# Mutating a minibinder against a bacterial Smr domain-containing protein

Target, a bacterial Smr domain-containing protein: MKLKLDLHDIFNKGHEIDKALRGIIDEAVQKKAATVEIIPGKGSGQLKKKVIRFLEQKDIKQLYHRIEKDGDNWGRLFVHFRHDAPTGRRGRGR

Starting binder: SLSRRDRRMVRRRGRRAFDRVEARAIAAGLPDDYELIVDDSLAALDRVEAAIVRELGGRINQADPEEIENILISGLLEFLHEISQ

The predicted pose of the binder on its target:
């Protein structure tokens, strides 16, 4: 399952961007999506950096497996999830 | 698009800037403050990007600033992955 977030329409509304980013990541975890596609839009280097800052927060970073960019001229970013993630404390129940 | 030599220069300058961010955090006694390092690395990326664009001047075409940014962002993601291991 793949989710998509297009930030094009809200690029100049900082608080709405943070809310949208958190919302799509939470939805991906809840629905066990394999991938979230994030589209910062054309000519939005600051928005790309804002997305990276969000994804690199500790509480967010632990929710996904890795980030993939779309080649050398990326207009979008892919966040990949691992739904068979280790069952940390449950693994201790042996 | 940028020449092979210019792409190498962009990668090298980016990495040097990120390494300096880490070195400064260590010197300040904050090597484990990951979010500070992320913030400072993003600021360093902005400065390096602006400097390269100015230095290339009239040699730069319409697509080159985006390519410079993409190279720097790729280097940033590699750097952040390394320090978070």
């Amino acid at each position: 399952m793949k989710l998509k977030l297009d930030l094009h329409d809200i690029f100049n509304k900082g608080h709405e961007i943070d809310k949208a980013l958190r919302g799509i990541i939470d939805e991906a975890v809840q629905k066990k999506a394999a991938t979230v596609e994030i589209i910062p839009g054309k000519g939005s280097g600051q928005l790309k950096k804002k997305v990276i800052r969000f994804l690199e927060q500790k509480d967010i970073k632990q929710l996904y497996h890795r980030i993939e960019k779309d080649g050398d001229n990326w207009g979008r970013l892919f966040v990949h999830f691992r739904h068979d993630a280790p069952t940390g404390r449950r693994g201790r129940g042996r | 698009s940028l020449s092979r030599r210019d792409r190498r220069m962009v990668r090298r300058r980016g990495r040097r800037a990120f390494d300096r961010v880490e070195a400064r955090a260590i010197a300040a006694g904050l090597p484990d403050d990951y979010e500070l390092i992320v913030d400072d690395s993003l600021a360093a990326l902005d400065r390096v990007e602006a400097a390269i664009v100015r230095e290339l001047g009239g040699r730069i075409n319409q697509a080159d600033p985006e390519e410079i940014e993409n190279i720097l962002i790729s280097g940033l993601l590699e750097f952040l992955h390394e320090i978070s291991q």

All structures and mutation effects described here were computed, not measured by experiment.

## Val48Ala/Ile73Leu

Once Val48Ala/Ile73Leu was made, the predicted interaction was severely undermined relative to the template (the best design so far, here the starting binder). Binder Val48 had no stable target contact, while Ile73, on helix 3, lay against target Lys48, Ile52 and Trp74. The variant could not be placed reliably, leaving the cause unclear.

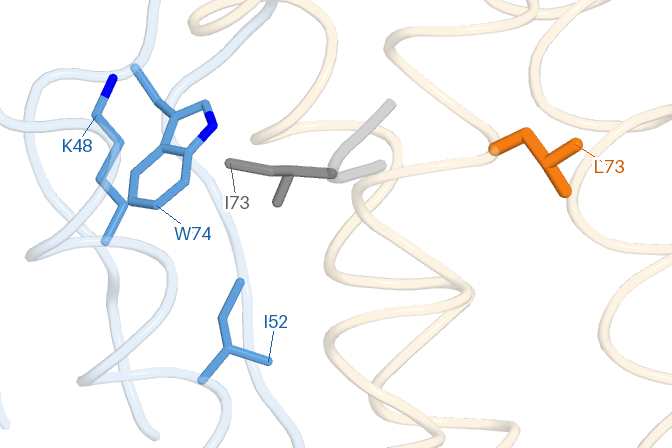
Ile73Leu overlaid on the template's pose, with the old side chain gray, the new one orange, and target Lys48, Ile52 and Trp74 blue. Throughout, dashed lines are the polar contacts of just the one model drawn; only those that persist from model to model count as bonds in the text.

## Asn61Asp/Ile73Phe

In the Asn61Asp/Ile73Phe variant, predicted recognition was much poorer than in the template, with no dependable binding pose. Binder loop residue Asn61 had made no lasting contact. A phenyl ring at 73 may have crowded target Lys48, Ile52 and Trp74, although the two mutations were not separated.

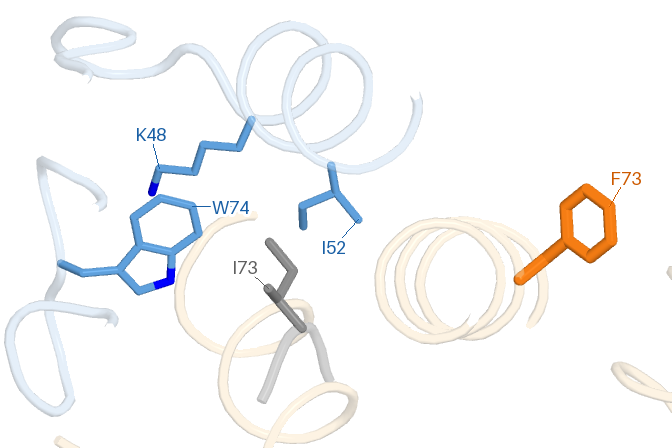
Ile73Phe overlaid on the template's pose, beside target Lys48, Ile52 and Trp74.

## Tyr34His

The binder with Tyr34His was a stronger predicted hit and became the template. On helix 2, histidine kept the tyrosine's hydrogen bond to target Glu56 but rested against Lys61 instead of Glu56. Binder Asn70 and Ser74 gained hydrogen bonds to target Asn73 and Asp72, while binder Leu45 lost contact with target Lys49. The smaller polar ring perhaps let the binder settle more favorably.

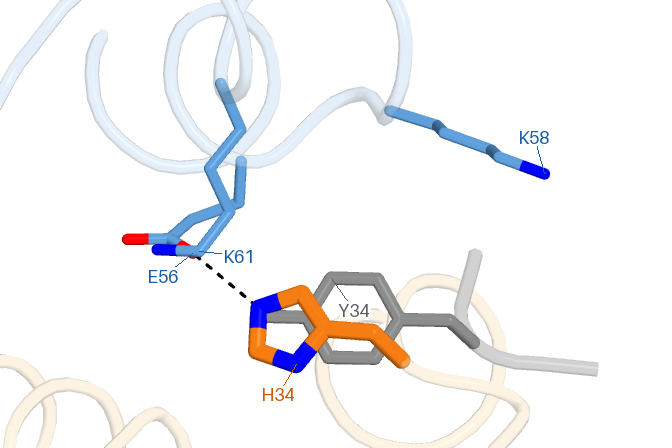
Tyr34His with target Glu56, Lys58 and Lys61.

## Pro31Glu/Ile73Leu

Relative to the template, Pro31Glu/Ile73Leu seemed to strongly disfavor complex formation, and modelling gave no trustworthy pose. Binder Ile73 had been nestled among target Gly45, Lys48, Lys49 and Trp74. Pro31 made no persistent contact, though replacing a proline could have loosened its loop. Neither mutation could be singled out.

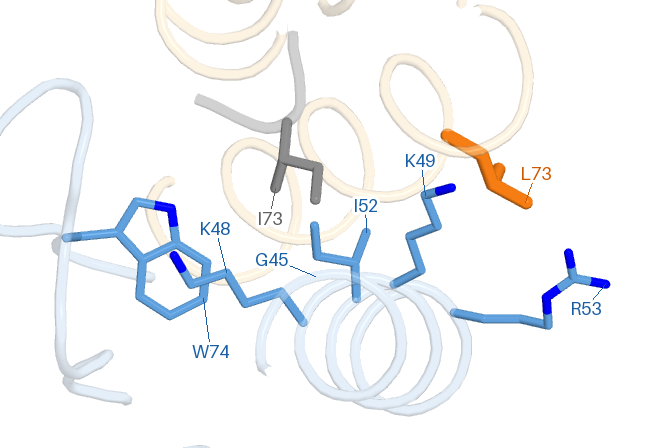
Ile73Leu overlaid on the template's pose, among target Gly45, Lys48, Lys49, Ile52, Arg53 and Trp74.

## Glu69Asp

Predicted binding of the Glu69Asp variant was far weaker than the template's, and its placement was uncertain. Binder Glu69, on helix 3, had touched target Gly45 and Lys49 and formed a salt bridge with the latter. Aspartate is one carbon shorter, so it may have held its charge near the interface without pairing it well.

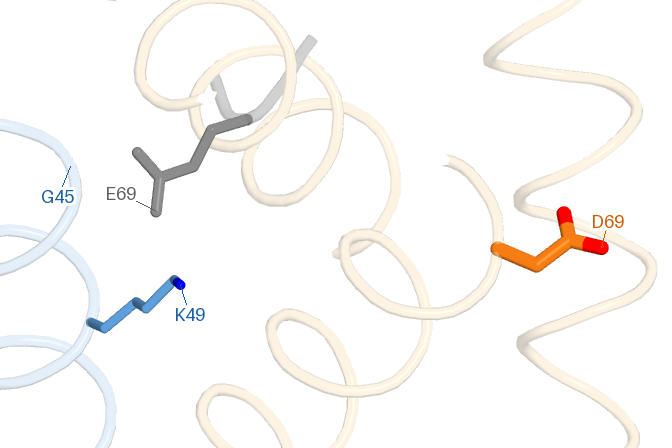
Glu69Asp overlaid on the template's pose, near target Gly45 and Lys49.

## Asp6Tyr/Asp19Glu

With Asp6Tyr/Asp19Glu, the computed interaction was badly undermined, and no convincing pose emerged. Both residues sat on binder helix 1 without regular target contacts, so the contacts did not explain the loss.

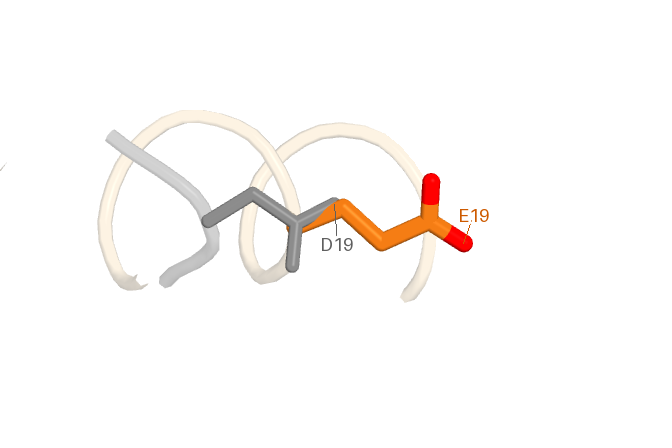
Asp19Glu overlaid on the template's pose, with no target residue close enough to draw.

## Pro65Lys/Glu69Val

In the Pro65Lys/Glu69Val variant, predicted recognition improved, and both mutations entered the template. Binder Val69 stayed against target Gly45 but gave up the salt bridge to Lys49, showing that this pairing was dispensable here. Binder Ser74 traded hydrogen bonds to target Lys69 and Asp72 for one to Trp74.

Binder position 65 had no consistent contact before or after. A small nonpolar side chain may suit the exposed backbone at target Gly45, but removing the proline could also have adjusted helix 3.

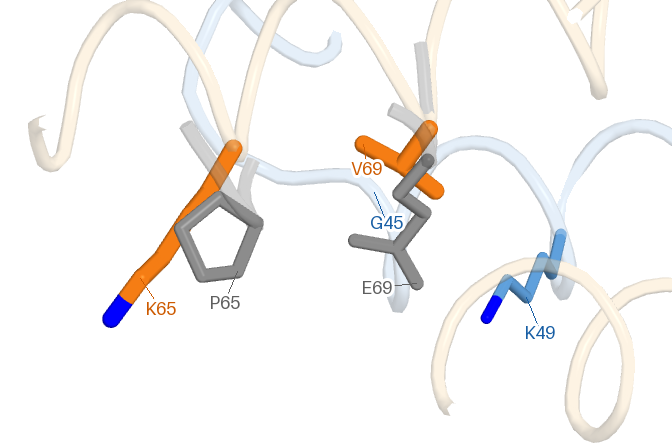
Glu69Val and Pro65Lys with target Gly45 and Lys49.

## Glu35Gln/Leu76Asn

The binder with Glu35Gln/Leu76Asn was a much weaker predicted hit. Binder Gln35 lost the glutamate's hydrogen bond to the backbone of target Lys58, and Asn76 only grazed target Ile52, where leucine had packed. Binder Ser74 also switched its hydrogen bond from target Trp74 to Lys69. Losing a charged acceptor, putting an amide beside a hydrophobic residue, or both could have been responsible.

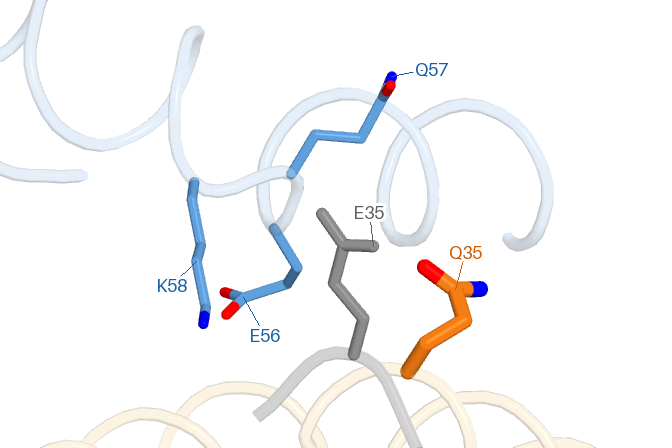
Glu35Gln with target Glu56, Gln57 and Lys58.

## Asp46Tyr

Asp46Tyr was predicted to strongly disfavor complex formation. On binder helix 2, the salt bridge to target Lys49 gave way to a tyrosine that touched Lys49 and hydrogen-bonded to target Gln46. Binder Glu35 lost its bond to the target backbone, and binder Ser74 and Leu77 lost interactions with target Trp74. The ring's new contacts apparently could not repay the missing charge and wider disturbance.

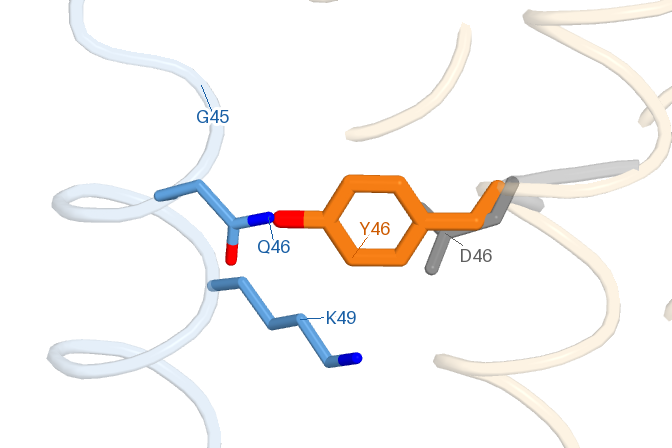
Asp46Tyr with target Gly45, Gln46 and Lys49.

## Arg11Thr/Glu66Met

For Arg11Thr/Glu66Met, modelled binding was far weaker than the template's, with no reliable pose. Binder Arg11, on helix 1, had only brushed target Asp72, while Glu66, on helix 3, lay against target Gly43. Both charges may have mattered near these target loops, but such modest contacts did not account for so large a drop.

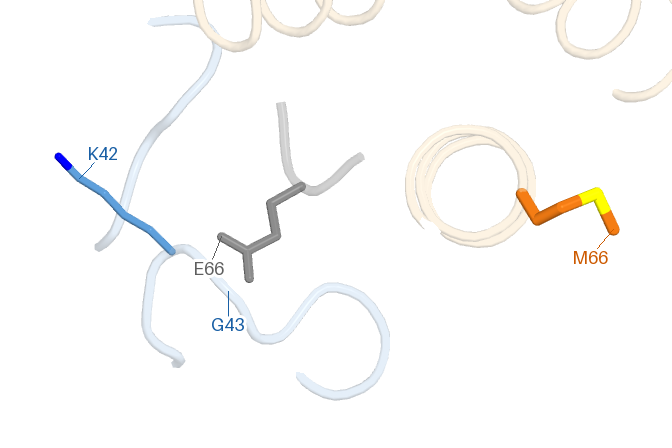
Glu66Met overlaid on the template's pose, near target Lys42 and Gly43.

## Glu49Leu/Leu80Met

Once Glu49Leu/Leu80Met was made, the predicted interaction weakened. Binder Leu49 lost the glutamate's salt bridge to target Lys49 and found no replacement, whereas Met80 leaned on target Glu56 as leucine had. The missing charge pair was the likelier cause, though it was not tested alone.

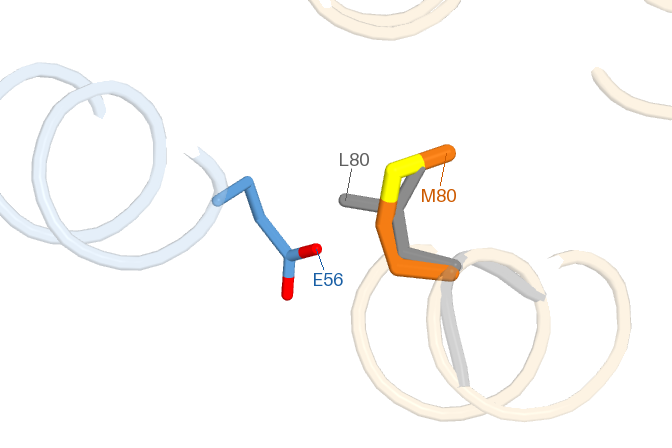
Leu80Met beside target Glu56, with the old binder overlaid on the new pose.

## Leu42Val

In the Leu42Val variant, predicted recognition about equalled that of the template, which was retained. Both side chains at this helix 2 position contacted target Lys49 and Arg53. Those residues have long hydrocarbon stems, which either aliphatic side chain could presumably cover.

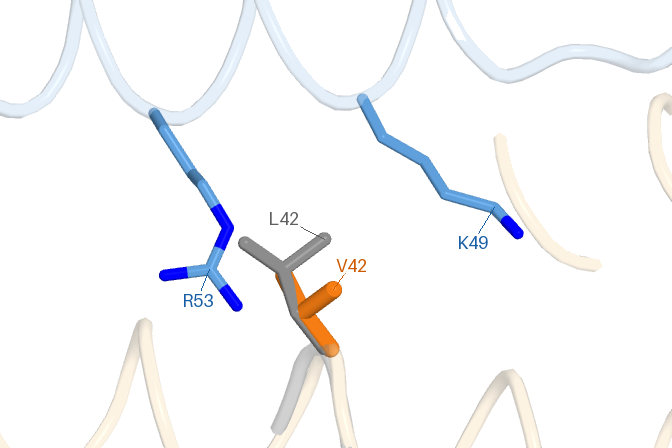
Leu42Val with target Lys49 and Arg53.

## Ser74Phe/Leu80Tyr

The binder with Ser74Phe/Leu80Tyr was a far weaker predicted hit. Binder Ser74 had hydrogen-bonded to target Trp74 and the backbone of Asp72, but phenylalanine kept only the contact with target Lys69. Binder Tyr80 still met target Glu56. A large nonpolar ring probably suited this polar loop poorly, although the tyrosine may have contributed.

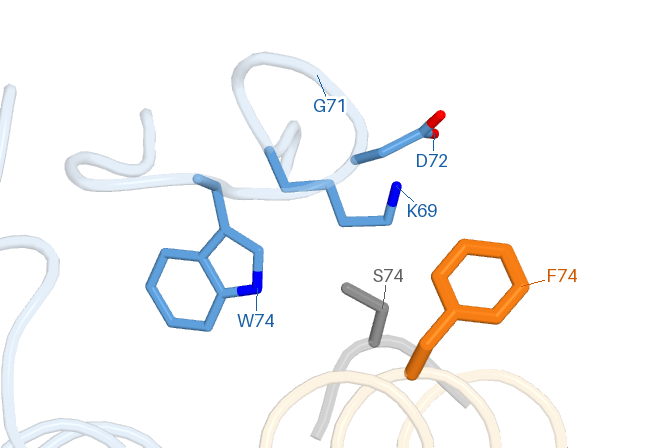
Ser74Phe with target Lys69, Gly71, Asp72 and Trp74.

## Ser74Asp/Glu78Asp

Ser74Asp/Glu78Asp seemed to leave predicted complex formation essentially unaffected and was not adopted. Binder Asp74 remained against target Lys69 but lost the serine's hydrogen bonds and approached the like-charged target Asp72. Binder position 78 just skimmed Lys69 with either acid. Attraction to that lysine may have offset the costs, and the result suggested that serine's bonds were not essential.

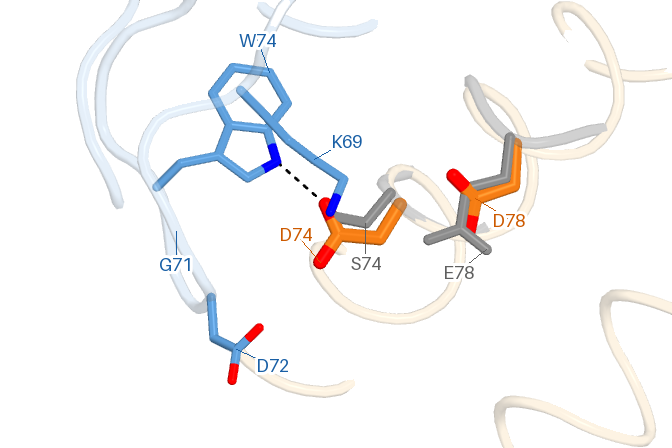
Ser74Asp and Glu78Asp with target Lys69, Gly71, Asp72 and Trp74.

## Leu77Phe

Computed binding of the Leu77Phe variant was weaker than the template's. On binder helix 3, phenylalanine kept leucine's contacts with target Ile52, Lys69 and Trp74 and added Ile67. However, binder Ser74 lost its contact with Lys69 and its hydrogen bond to Trp74. The larger ring may have reached further at the price of displacing its neighbor.

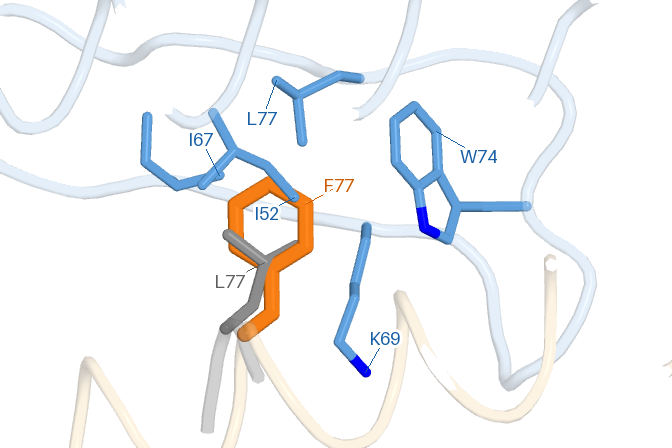
Leu77Phe with target Ile52, Ile67, Lys69, Trp74 and Leu77.

## Val48Ala/Ile73Leu

When Val48Ala/Ile73Leu was made on the current template, the predicted interaction was strengthened, and both mutations were kept. Binder Leu73 exchanged contacts with target Gly45 and Lys49 for hydrophobic Ile52, while retaining Lys48 and Trp74. Binder Ser74 hydrogen-bonded to target Lys69 and Asp72 instead of Trp74, and binder Glu78 settled against Lys69. Ala48 made no sustained target contact.

The same pair had fared very poorly in the starting binder, so its effect depended on some combination of Tyr34His, Pro65Lys and Glu69Val. Val69, one helical turn from Leu73, was a plausible influence.

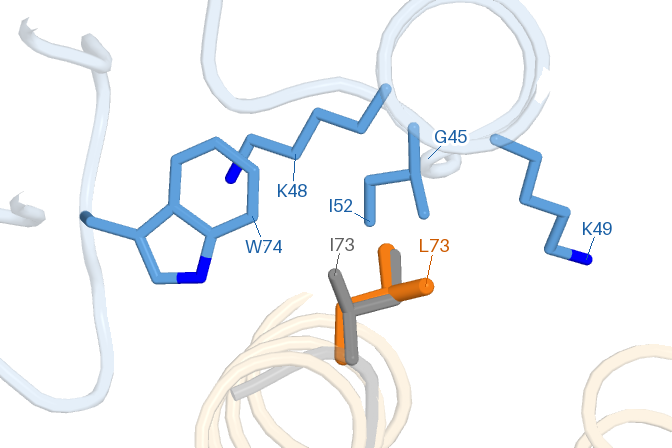
Ile73Leu with target Gly45, Lys48, Lys49, Ile52 and Trp74.

## Leu42Phe/Glu49Gln

In the Leu42Phe/Glu49Gln variant, predicted recognition was poorer than in the template. Binder Phe42 added target Ile52 to its contacts with Lys49 and Arg53, while Gln49 reduced the salt bridge with target Lys49 to a hydrogen bond. Binder Arg11 lost its salt bridge to target Asp72 and Glu35 its backbone bond, although Glu66 gained one and Asn70 rearranged its contacts. The lost charge or the added bulk could explain the decline.

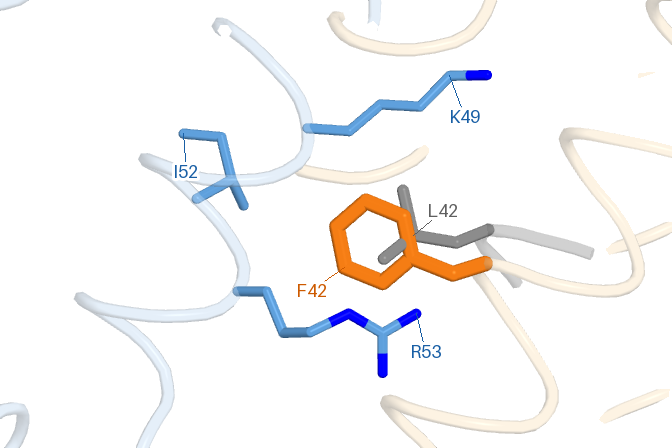
Leu42Phe with target Lys49, Ile52 and Arg53.

## The final design and what the predictions favor

The best design carried Tyr34His/Val48Ala/Pro65Lys/Glu69Val/Ile73Leu. It had a confidently modelled interface and was predicted to bind far better than the starting binder.

Final binder: SLSRRDRRMVRRRGRRAFDRVEARAIAAGLPDDHELIVDDSLAALDRAEAAIVRELGGRINQADKEEIVNILLSGLLEFLHEISQ

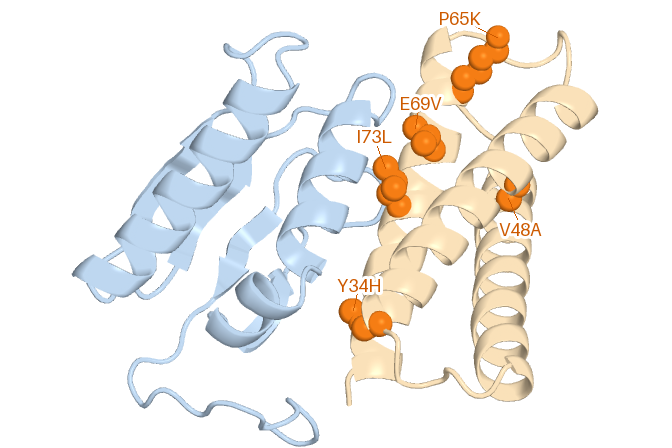
The whole final complex, with the target pale blue, the binder pale orange and side chains that differ from the start as orange spheres.

The predictions favor an aliphatic center, with binder Leu73 and Leu77 against target Ile52 and Trp74, leucine or valine at 42 across target Lys49 and Arg53, and Leu80 beside target Glu56. Around it, they favor acids facing the target's basic helix: binder Asp46 and Glu49 for Lys49, and Asp39 for Arg53.

At the edges, the preferred arrangement has binder His34 bonding to target Glu56, Glu35 to the Lys58 backbone, and Asn70 to Lys48 and Asn73. Binder Arg11 pairs with target Asp72, and Glu78 with target Lys69. Binder position 74 appears to suit a small polar residue, and valine at 69 did well alongside Lys65.

The predictions argue against aspartate at binder position 69, neutralizing 46 or 49, and probably a polar residue at 76. Every variant that introduced phenylalanine or tyrosine at the interface also did worse, even when it added contacts, although only those at 46 and 77 were tested alone. Leucine at 73 was favored only together with Ala48 and the earlier accepted mutations, so it should be judged in that context.